# Designing a nanobody against a Micrococcales plasmid stabilization protein

Target sequence: MTARRVVSTRRADEDIVRALEGYLEAEAREAASDLIQALQDARDLLSMHPSLGSARHAAETGILELRSLALRRFPFILFYTDDADAVRIHRVLHSSRDLPAELTGD

Starting nanobody and initial reference, numbered sequentially: EVQLVESGGGQVETGGSLRLSCQASGSLSSIAAMAWFRQRPGKEREFVATIRLDDGRTTYGSSVKGRFTISRDNAKSTVYLQMNSLKPEDTAVYYCYAFKSFIFSWGQGTQVTVSS

This is the structural model for those sequences.
Amino acid sequence: MTARRVVSTRRADEDIVRALEGYLEAEAREAASDLIQALQDARDLLSMHPSLGSARHAAETGILELRSLALRRFPFILFYTDDADAVRIHRVLHSSRDLPAELTGD
Amino acid sequence: EVQLVESGGGQVETGGSLRLSCQASGSLSSIAAMAWFRQRPGKEREFVATIRLDDGRTTYGSSVKGRFTISRDNAKSTVYLQMNSLKPEDTAVYYCYAFKSFIFSWGQGTQVTVSS
């Protein structure tokens, strides 16, 4: 089994930046560094096990290949697809959000 | 891949100023944001400031707000941290970080030492 390249969309990068800005505004500066580590761990996991995430949101959103992986110790969920060229992270959303609306919106 | 090189650290007296630079390999246009973190002696690495590279929006930690300014120069692929009114508590290794495509790139760090 060969490690898969893991990439993110601009939208996912913006989601991550927004999350980190939130921790900075909340004075949780060390947690921001821990969030980055959790994202690195998730990347490494998906690189080796792209099918690990849940397919529970695929039918609800109409995005056939959509999978999700919850971050360890943080209330964020990575939404990704296992594409031909790479595992692609499309969104990084807080678990309390209205996920179907966020995933099908612009 | 993005490579990051920090520079501009050094020793300065309390109340002094320093400007840190972080030069990225390639264009900043593909990077969503860049940030500065620091690691003070005996402490965990902490988030200091960030700048979005699409619109220039900046966010600061409360301990540095009003004293530090993050900025960019797209032509030089460089982000700066202007540090004014430095305090001994600002003594740390400062790290640059880039948010691009799930690539987690840190620089090697630059030491800032503020003497009393």

All structures and binding outcomes here are computed rather than measured.

## 1. What does Ala32Gly do in the nanobody's CDR1?

The mutation is predicted to weaken binding greatly. Ala32 rests against target Asp13, whereas glycine makes no lasting contact. Losing the methyl group may remove packing and loosen the loop.

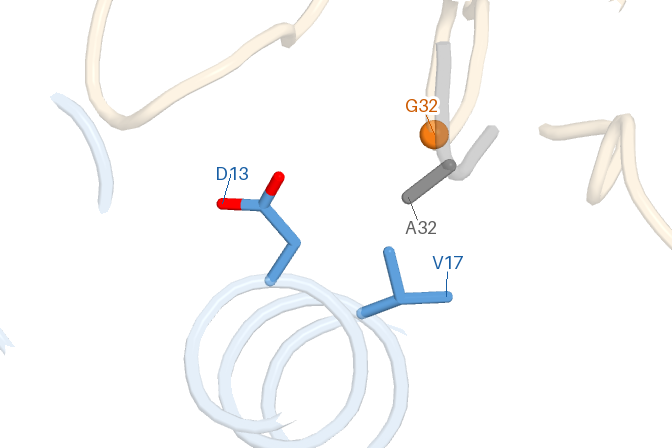
Ala32Gly beside target Asp13 and Val17, with the old side chain gray, the new orange and target residues blue. The close-ups each come from a single predicted structure, whose polar contacts are dashed; some don't hold up in repeat predictions, and the text doesn't count them.

## 2. How does Thr50Lys/Phe104Trp fare?

The modelled interface deteriorates. In CDR2, Lys50 forms a salt bridge with target Glu21, which threonine only grazed. In CDR3, the larger Trp104 trades target Leu39, Gln40 and Arg43 for Leu20 and Ile36. Either mutation could be responsible.

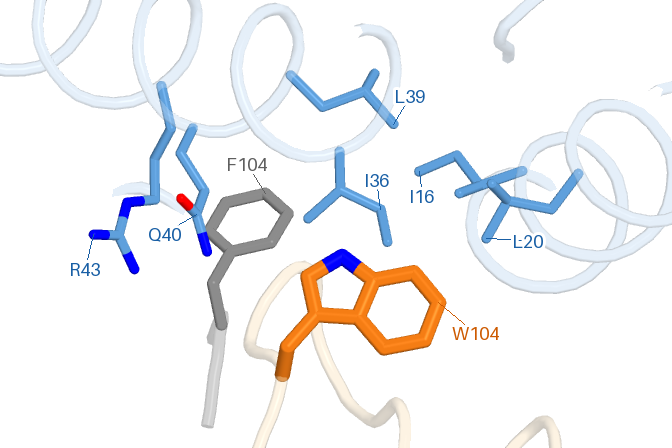
Phe104Trp with target Leu20, Ile36, Leu39, Gln40 and Arg43.

## 3. What happens with Ser101Ile/Phe102Ile in CDR3?

This mutant is far less likely to bind, by the model. Phe102 nestles among target Val7, Ser8, Ile16, Leu39, Arg43, Leu78 and Ile89, while Ile102 reaches only Val7. Ile101 takes over some of this largely hydrophobic pocket, but the pair may fill it less well than the ring.

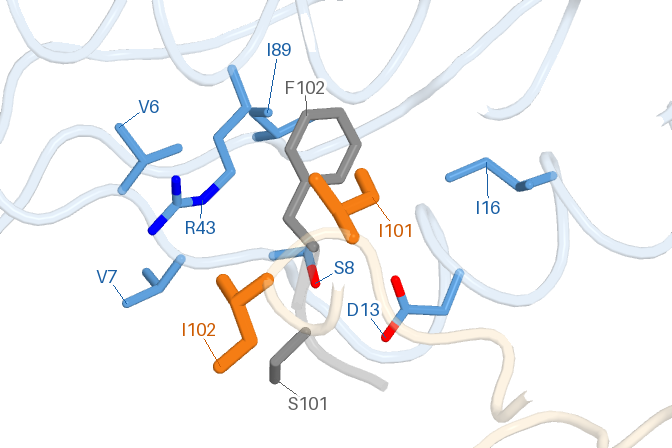
Ser101Ile/Phe102Ile with target Val7, Ser8, Ile16, Arg43 and Ile89.

## 4. What about Arg52Tyr/Arg57Lys in CDR2?

The pair comes out far behind in the prediction. Arg52's salt bridge to target Glu21 gives way to tyrosine packing on Val17 and Glu21. Lys57 pairs with Glu21, leaving Arg57's partner, Glu25. The binder thus offers less positive charge to an acidic stretch of helix, which may contribute.

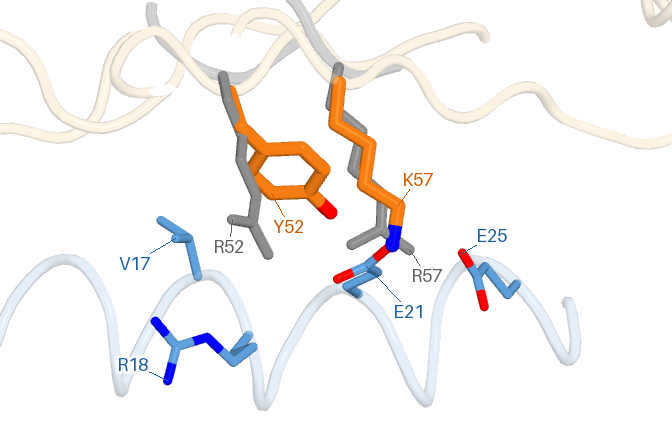
Arg52Tyr/Arg57Lys with target Val17, Arg18, Glu21 and Glu25.

## 5. How does CDR3 respond to Lys100Pro/Phe102His?

Predicted binding weakens sharply, and the model cannot place the nanobody reliably. Lys100 only brushed target Asp13, but proline could distort the loop. Histidine, more polar than phenylalanine, may also suit the target's pocket poorly.

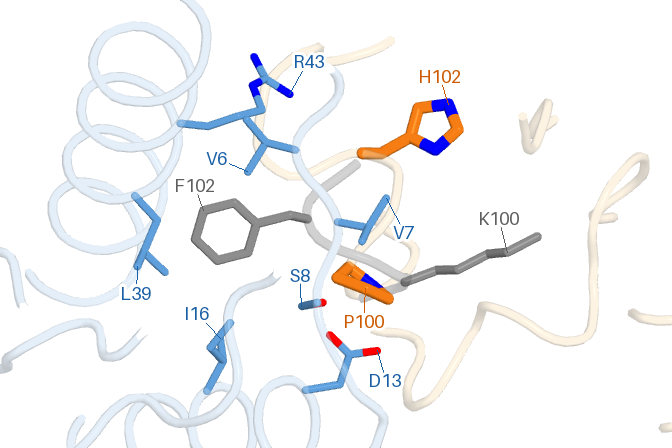
Lys100Pro/Phe102His laid onto the reference pose, with target Val7, Asp13, Ile16, Leu39 and Arg43.

## 6. Where does Tyr97Asp/Phe99Ile leave the design?

The prediction is about unchanged. In CDR3, Asp97 gives up most of tyrosine's contact with target Ile36. Ile99 keeps phenylalanine's contacts with target Val17 and Leu20 and adds Ile16. Neither ring seems essential, although the two effects might cancel.

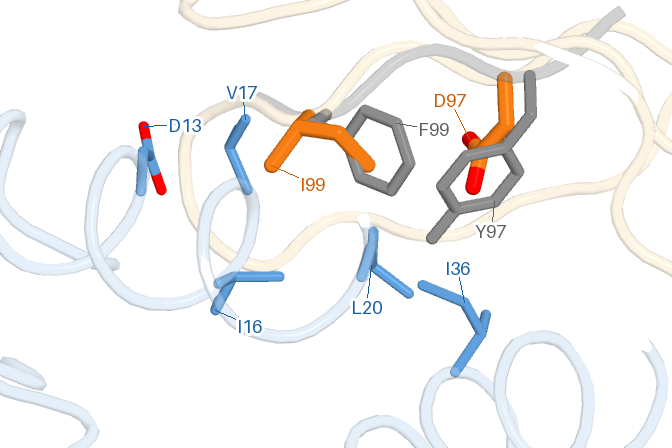
Tyr97Asp/Phe99Ile with target Ile16, Val17, Leu20 and Ile36.

## 7. What is the effect of Phe104Tyr?

Modelled binding stays roughly level. Tyr104 still lies against target Gln40 and gains a backbone hydrogen bond to it, but loses Leu39 and Arg43. The exchange appears even, and the reference keeps phenylalanine.

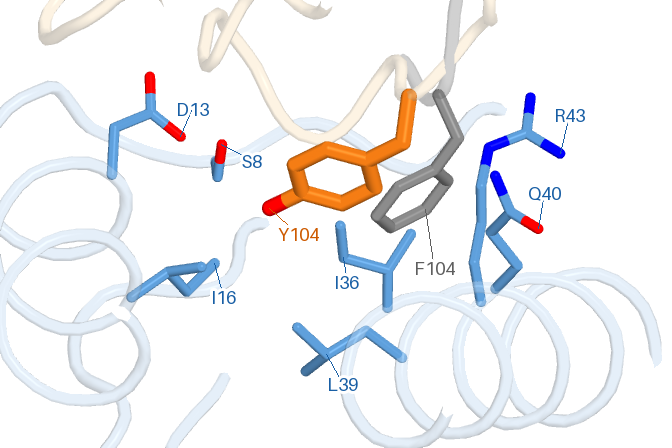
Phe104Tyr with target Leu39, Gln40 and Arg43.

## 8. What follows from Arg52Gly/Tyr97Trp?

The mutant comes out about even in the prediction. Gly52 loses both the salt bridge to target Glu21 and the unfavorable proximity to Arg18. Trp97 keeps target Ile36 and adds Leu20. Binder Arg57 now pairs with Glu21, and binder Asp54 with target Arg10, possibly compensating.

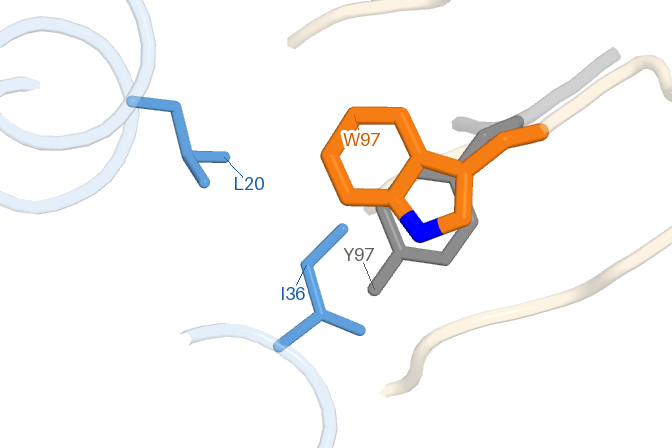
Tyr97Trp with target Leu20 and Ile36.

## 9. How does Thr59Asp/Phe104Met compare?

The modelled interface deteriorates severely. Thr59 in CDR2 packs against target Leu24 and Glu25, whereas aspartate loses that packing and puts a negative charge beside Glu25. Met104 retains target Leu39 and Gln40, exchanging Arg43 for Ile36. Repulsion is a plausible cause, though neither mutation is tested alone.

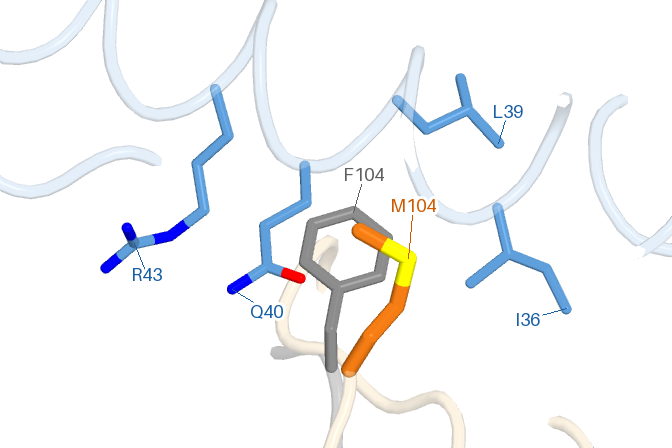
Phe104Met with target Ile36, Leu39, Gln40 and Arg43.

## 10. What does Ser101Ile do alone?

It makes binding much less likely, by the model. Serine's backbone hydrogen bond to target Asp13 is replaced by packing on Ile16 and Leu39, and binder Phe102 loses its backbone bond to target Ser8. Isoleucine may crowd its neighbor's pocket, so mutant 3's result cannot be assigned to Phe102Ile.

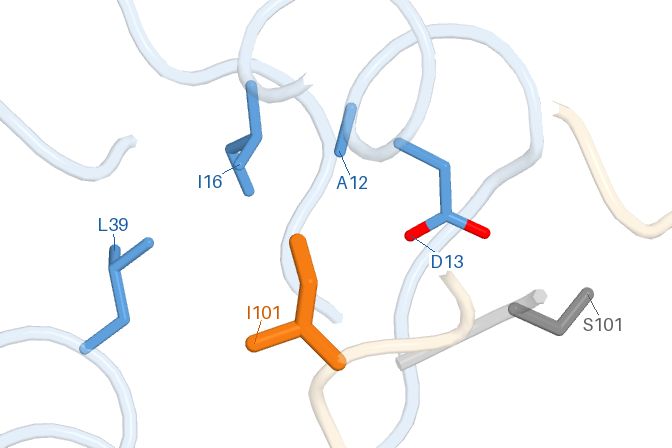
Ser101Ile with target Asp13, Ile16 and Leu39, the old binder laid onto the new pose.

## 11. What comes of Arg52Tyr/Asp54Thr?

A large loss of binding is predicted. In CDR2, Thr54 replaces a like-charge encounter with target Glu14 with a hydrogen bond, while Tyr52 hydrogen-bonds to Glu21 in place of the salt bridge. However, the nanobody shifts, and framework Phe37 leaves target Ser33 and Ile36, perhaps outweighing any local gain.

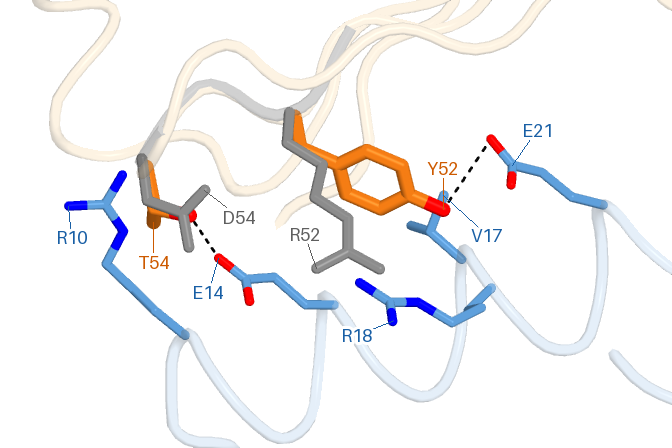
Arg52Tyr/Asp54Thr with target Arg10, Glu14, Val17 and Glu21, the old binder laid onto the new pose.

## 12. How does Ile103Gln/Phe104Leu affect CDR3's fit?

The modelled interface improves, and this mutant becomes the reference. Leu104 keeps target Leu39 and Gln40, drops Arg43 and adds a backbone hydrogen bond to Gln40. Gln103, like isoleucine, only skims Arg43. Tyr104 made a similar bond without benefit, so the contacts leave the gain unexplained.

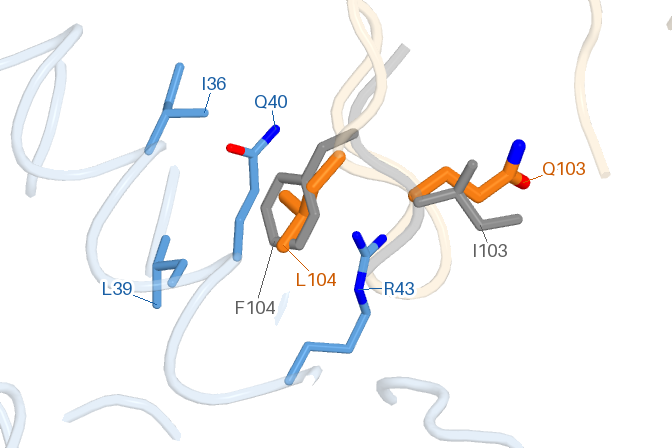
Ile103Gln/Phe104Leu with target Leu39, Gln40 and Arg43.

## 13. What does Phe99Gln change?

It is predicted to strengthen binding and is carried forward. Glutamine gives up target Leu20 but keeps Ile16 and Val17, and its amide hydrogen-bonds to Asp13, which a phenyl ring cannot do. Binder Phe102 and Gln103 also gain backbone bonds to target Arg43. The amide probably suits this boundary between hydrophobic and charged surface.

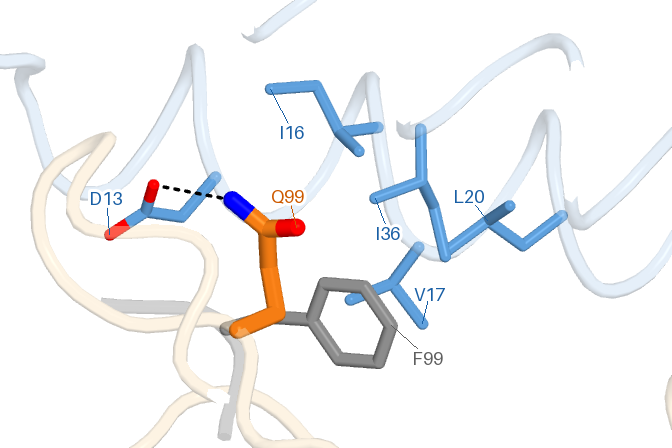
Phe99Gln with target Asp13, Ile16, Val17 and Leu20.

## 14. How does Arg52Tyr behave alone?

The mutant falls far behind the reference in the prediction. Tyrosine packs on target Val17 and Glu21, reducing the Glu21 salt bridge to a hydrogen bond. Binder Phe47, Thr59 and Ser62 lose contacts with target Arg29, Glu25 and Glu27, respectively. Since glycine was tolerated in mutant 8, the ring's bulk may matter as well as the lost charge.

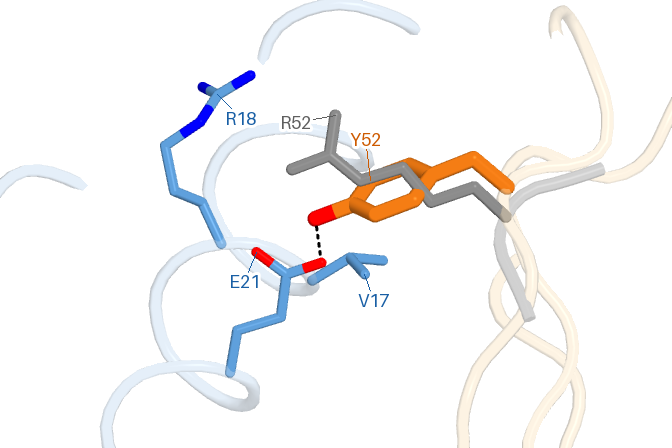
Arg52Tyr with target Val17, Arg18 and Glu21.

## 15. What results from Ser101Asn/Leu104Phe?

Binding becomes more likely, by the model, making this the new reference. Where serine bonded to target Asp13, Asn101 touches Val7 and hydrogen-bonds to Ser8's backbone, a good match for an amide beside a strand. The restored Phe104 adds target Ile16 and Ile36 to Leu39 and Gln40. Either or both could help.

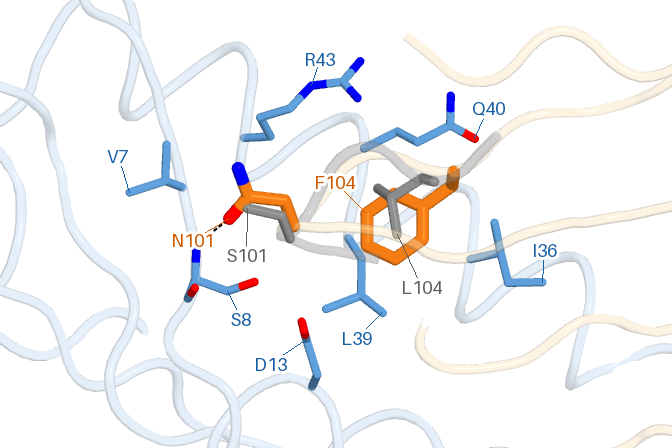
Ser101Asn/Leu104Phe with target Val7, Ser8, Ile36, Leu39 and Gln40.

## 16. How does Asn101Leu/Gln103Glu turn out?

Predicted binding weakens. Leu101 gives up target Val7 and Ser8 for a backbone bond to Asp13. Gln103 hydrogen-bonds to target Arg43 in the reference, but glutamate makes no stable contact, despite its complementary charge. Losing these polar links probably accounts for the decline.

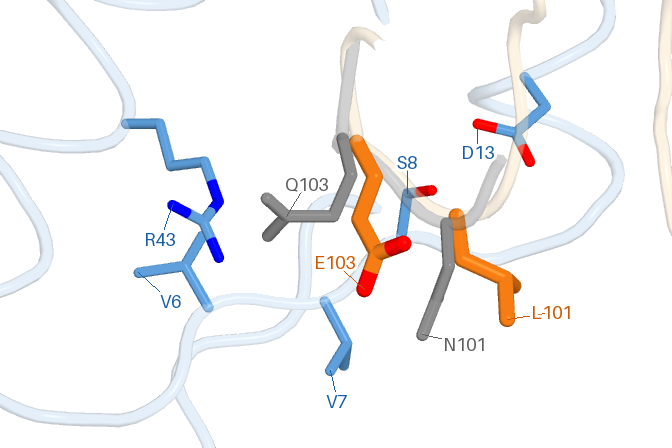
Asn101Leu/Gln103Glu with target Val7, Ser8, Asp13 and Arg43.

## What does this target want from a binder?

Mutant 15 is the best design, with a confidently modelled interface and a large predicted advantage over the start. Its net mutations are Phe99Gln/Ser101Asn/Ile103Gln.

Final sequence: EVQLVESGGGQVETGGSLRLSCQASGSLSSIAAMAWFRQRPGKEREFVATIRLDDGRTTYGSSVKGRFTISRDNAKSTVYLQMNSLKPEDTAVYYCYAQKNFQFSWGQGTQVTVSS

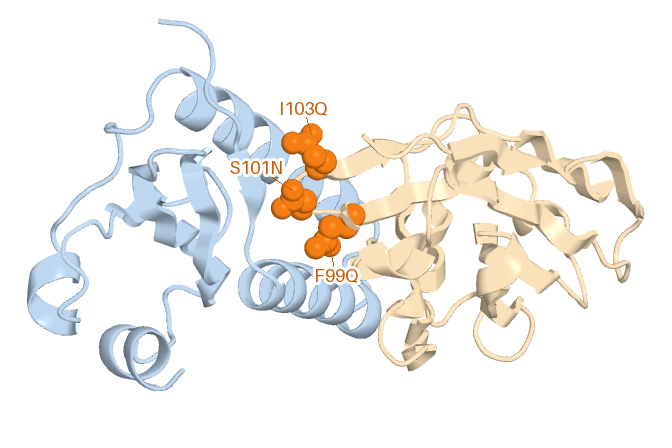
The final complex, with the target pale blue, the binder pale orange and side chains that differ from the start as orange spheres.

The predictions favor a CDR3 with hydrophobic anchors and neutral amides. Phe102 fills the target pocket around Val7, Ile16, Leu39, Leu78 and Ile89, while phenylalanine or leucine at 104 covers Leu39 and Gln40. Gln99, Asn101 and Gln103 hydrogen-bond to target Asp13, Ser8 and Arg43, respectively, though only Gln99's benefit is isolated.

Elsewhere, they favor keeping the binder's small Ala32, positive Arg52 facing target Glu21, and neutral Thr59 beside target Glu25. The framework's Phe37, Glu46 and Phe47, never varied, supply further packing and a salt bridge to target Arg29.

The clearest things to avoid, by the model, are glycine at binder position 32, tyrosine at 52 and isoleucine at 101. Replacing Phe102, or introducing Asp59 or Glu103, also looks unfavorable, but on evidence from paired mutations only.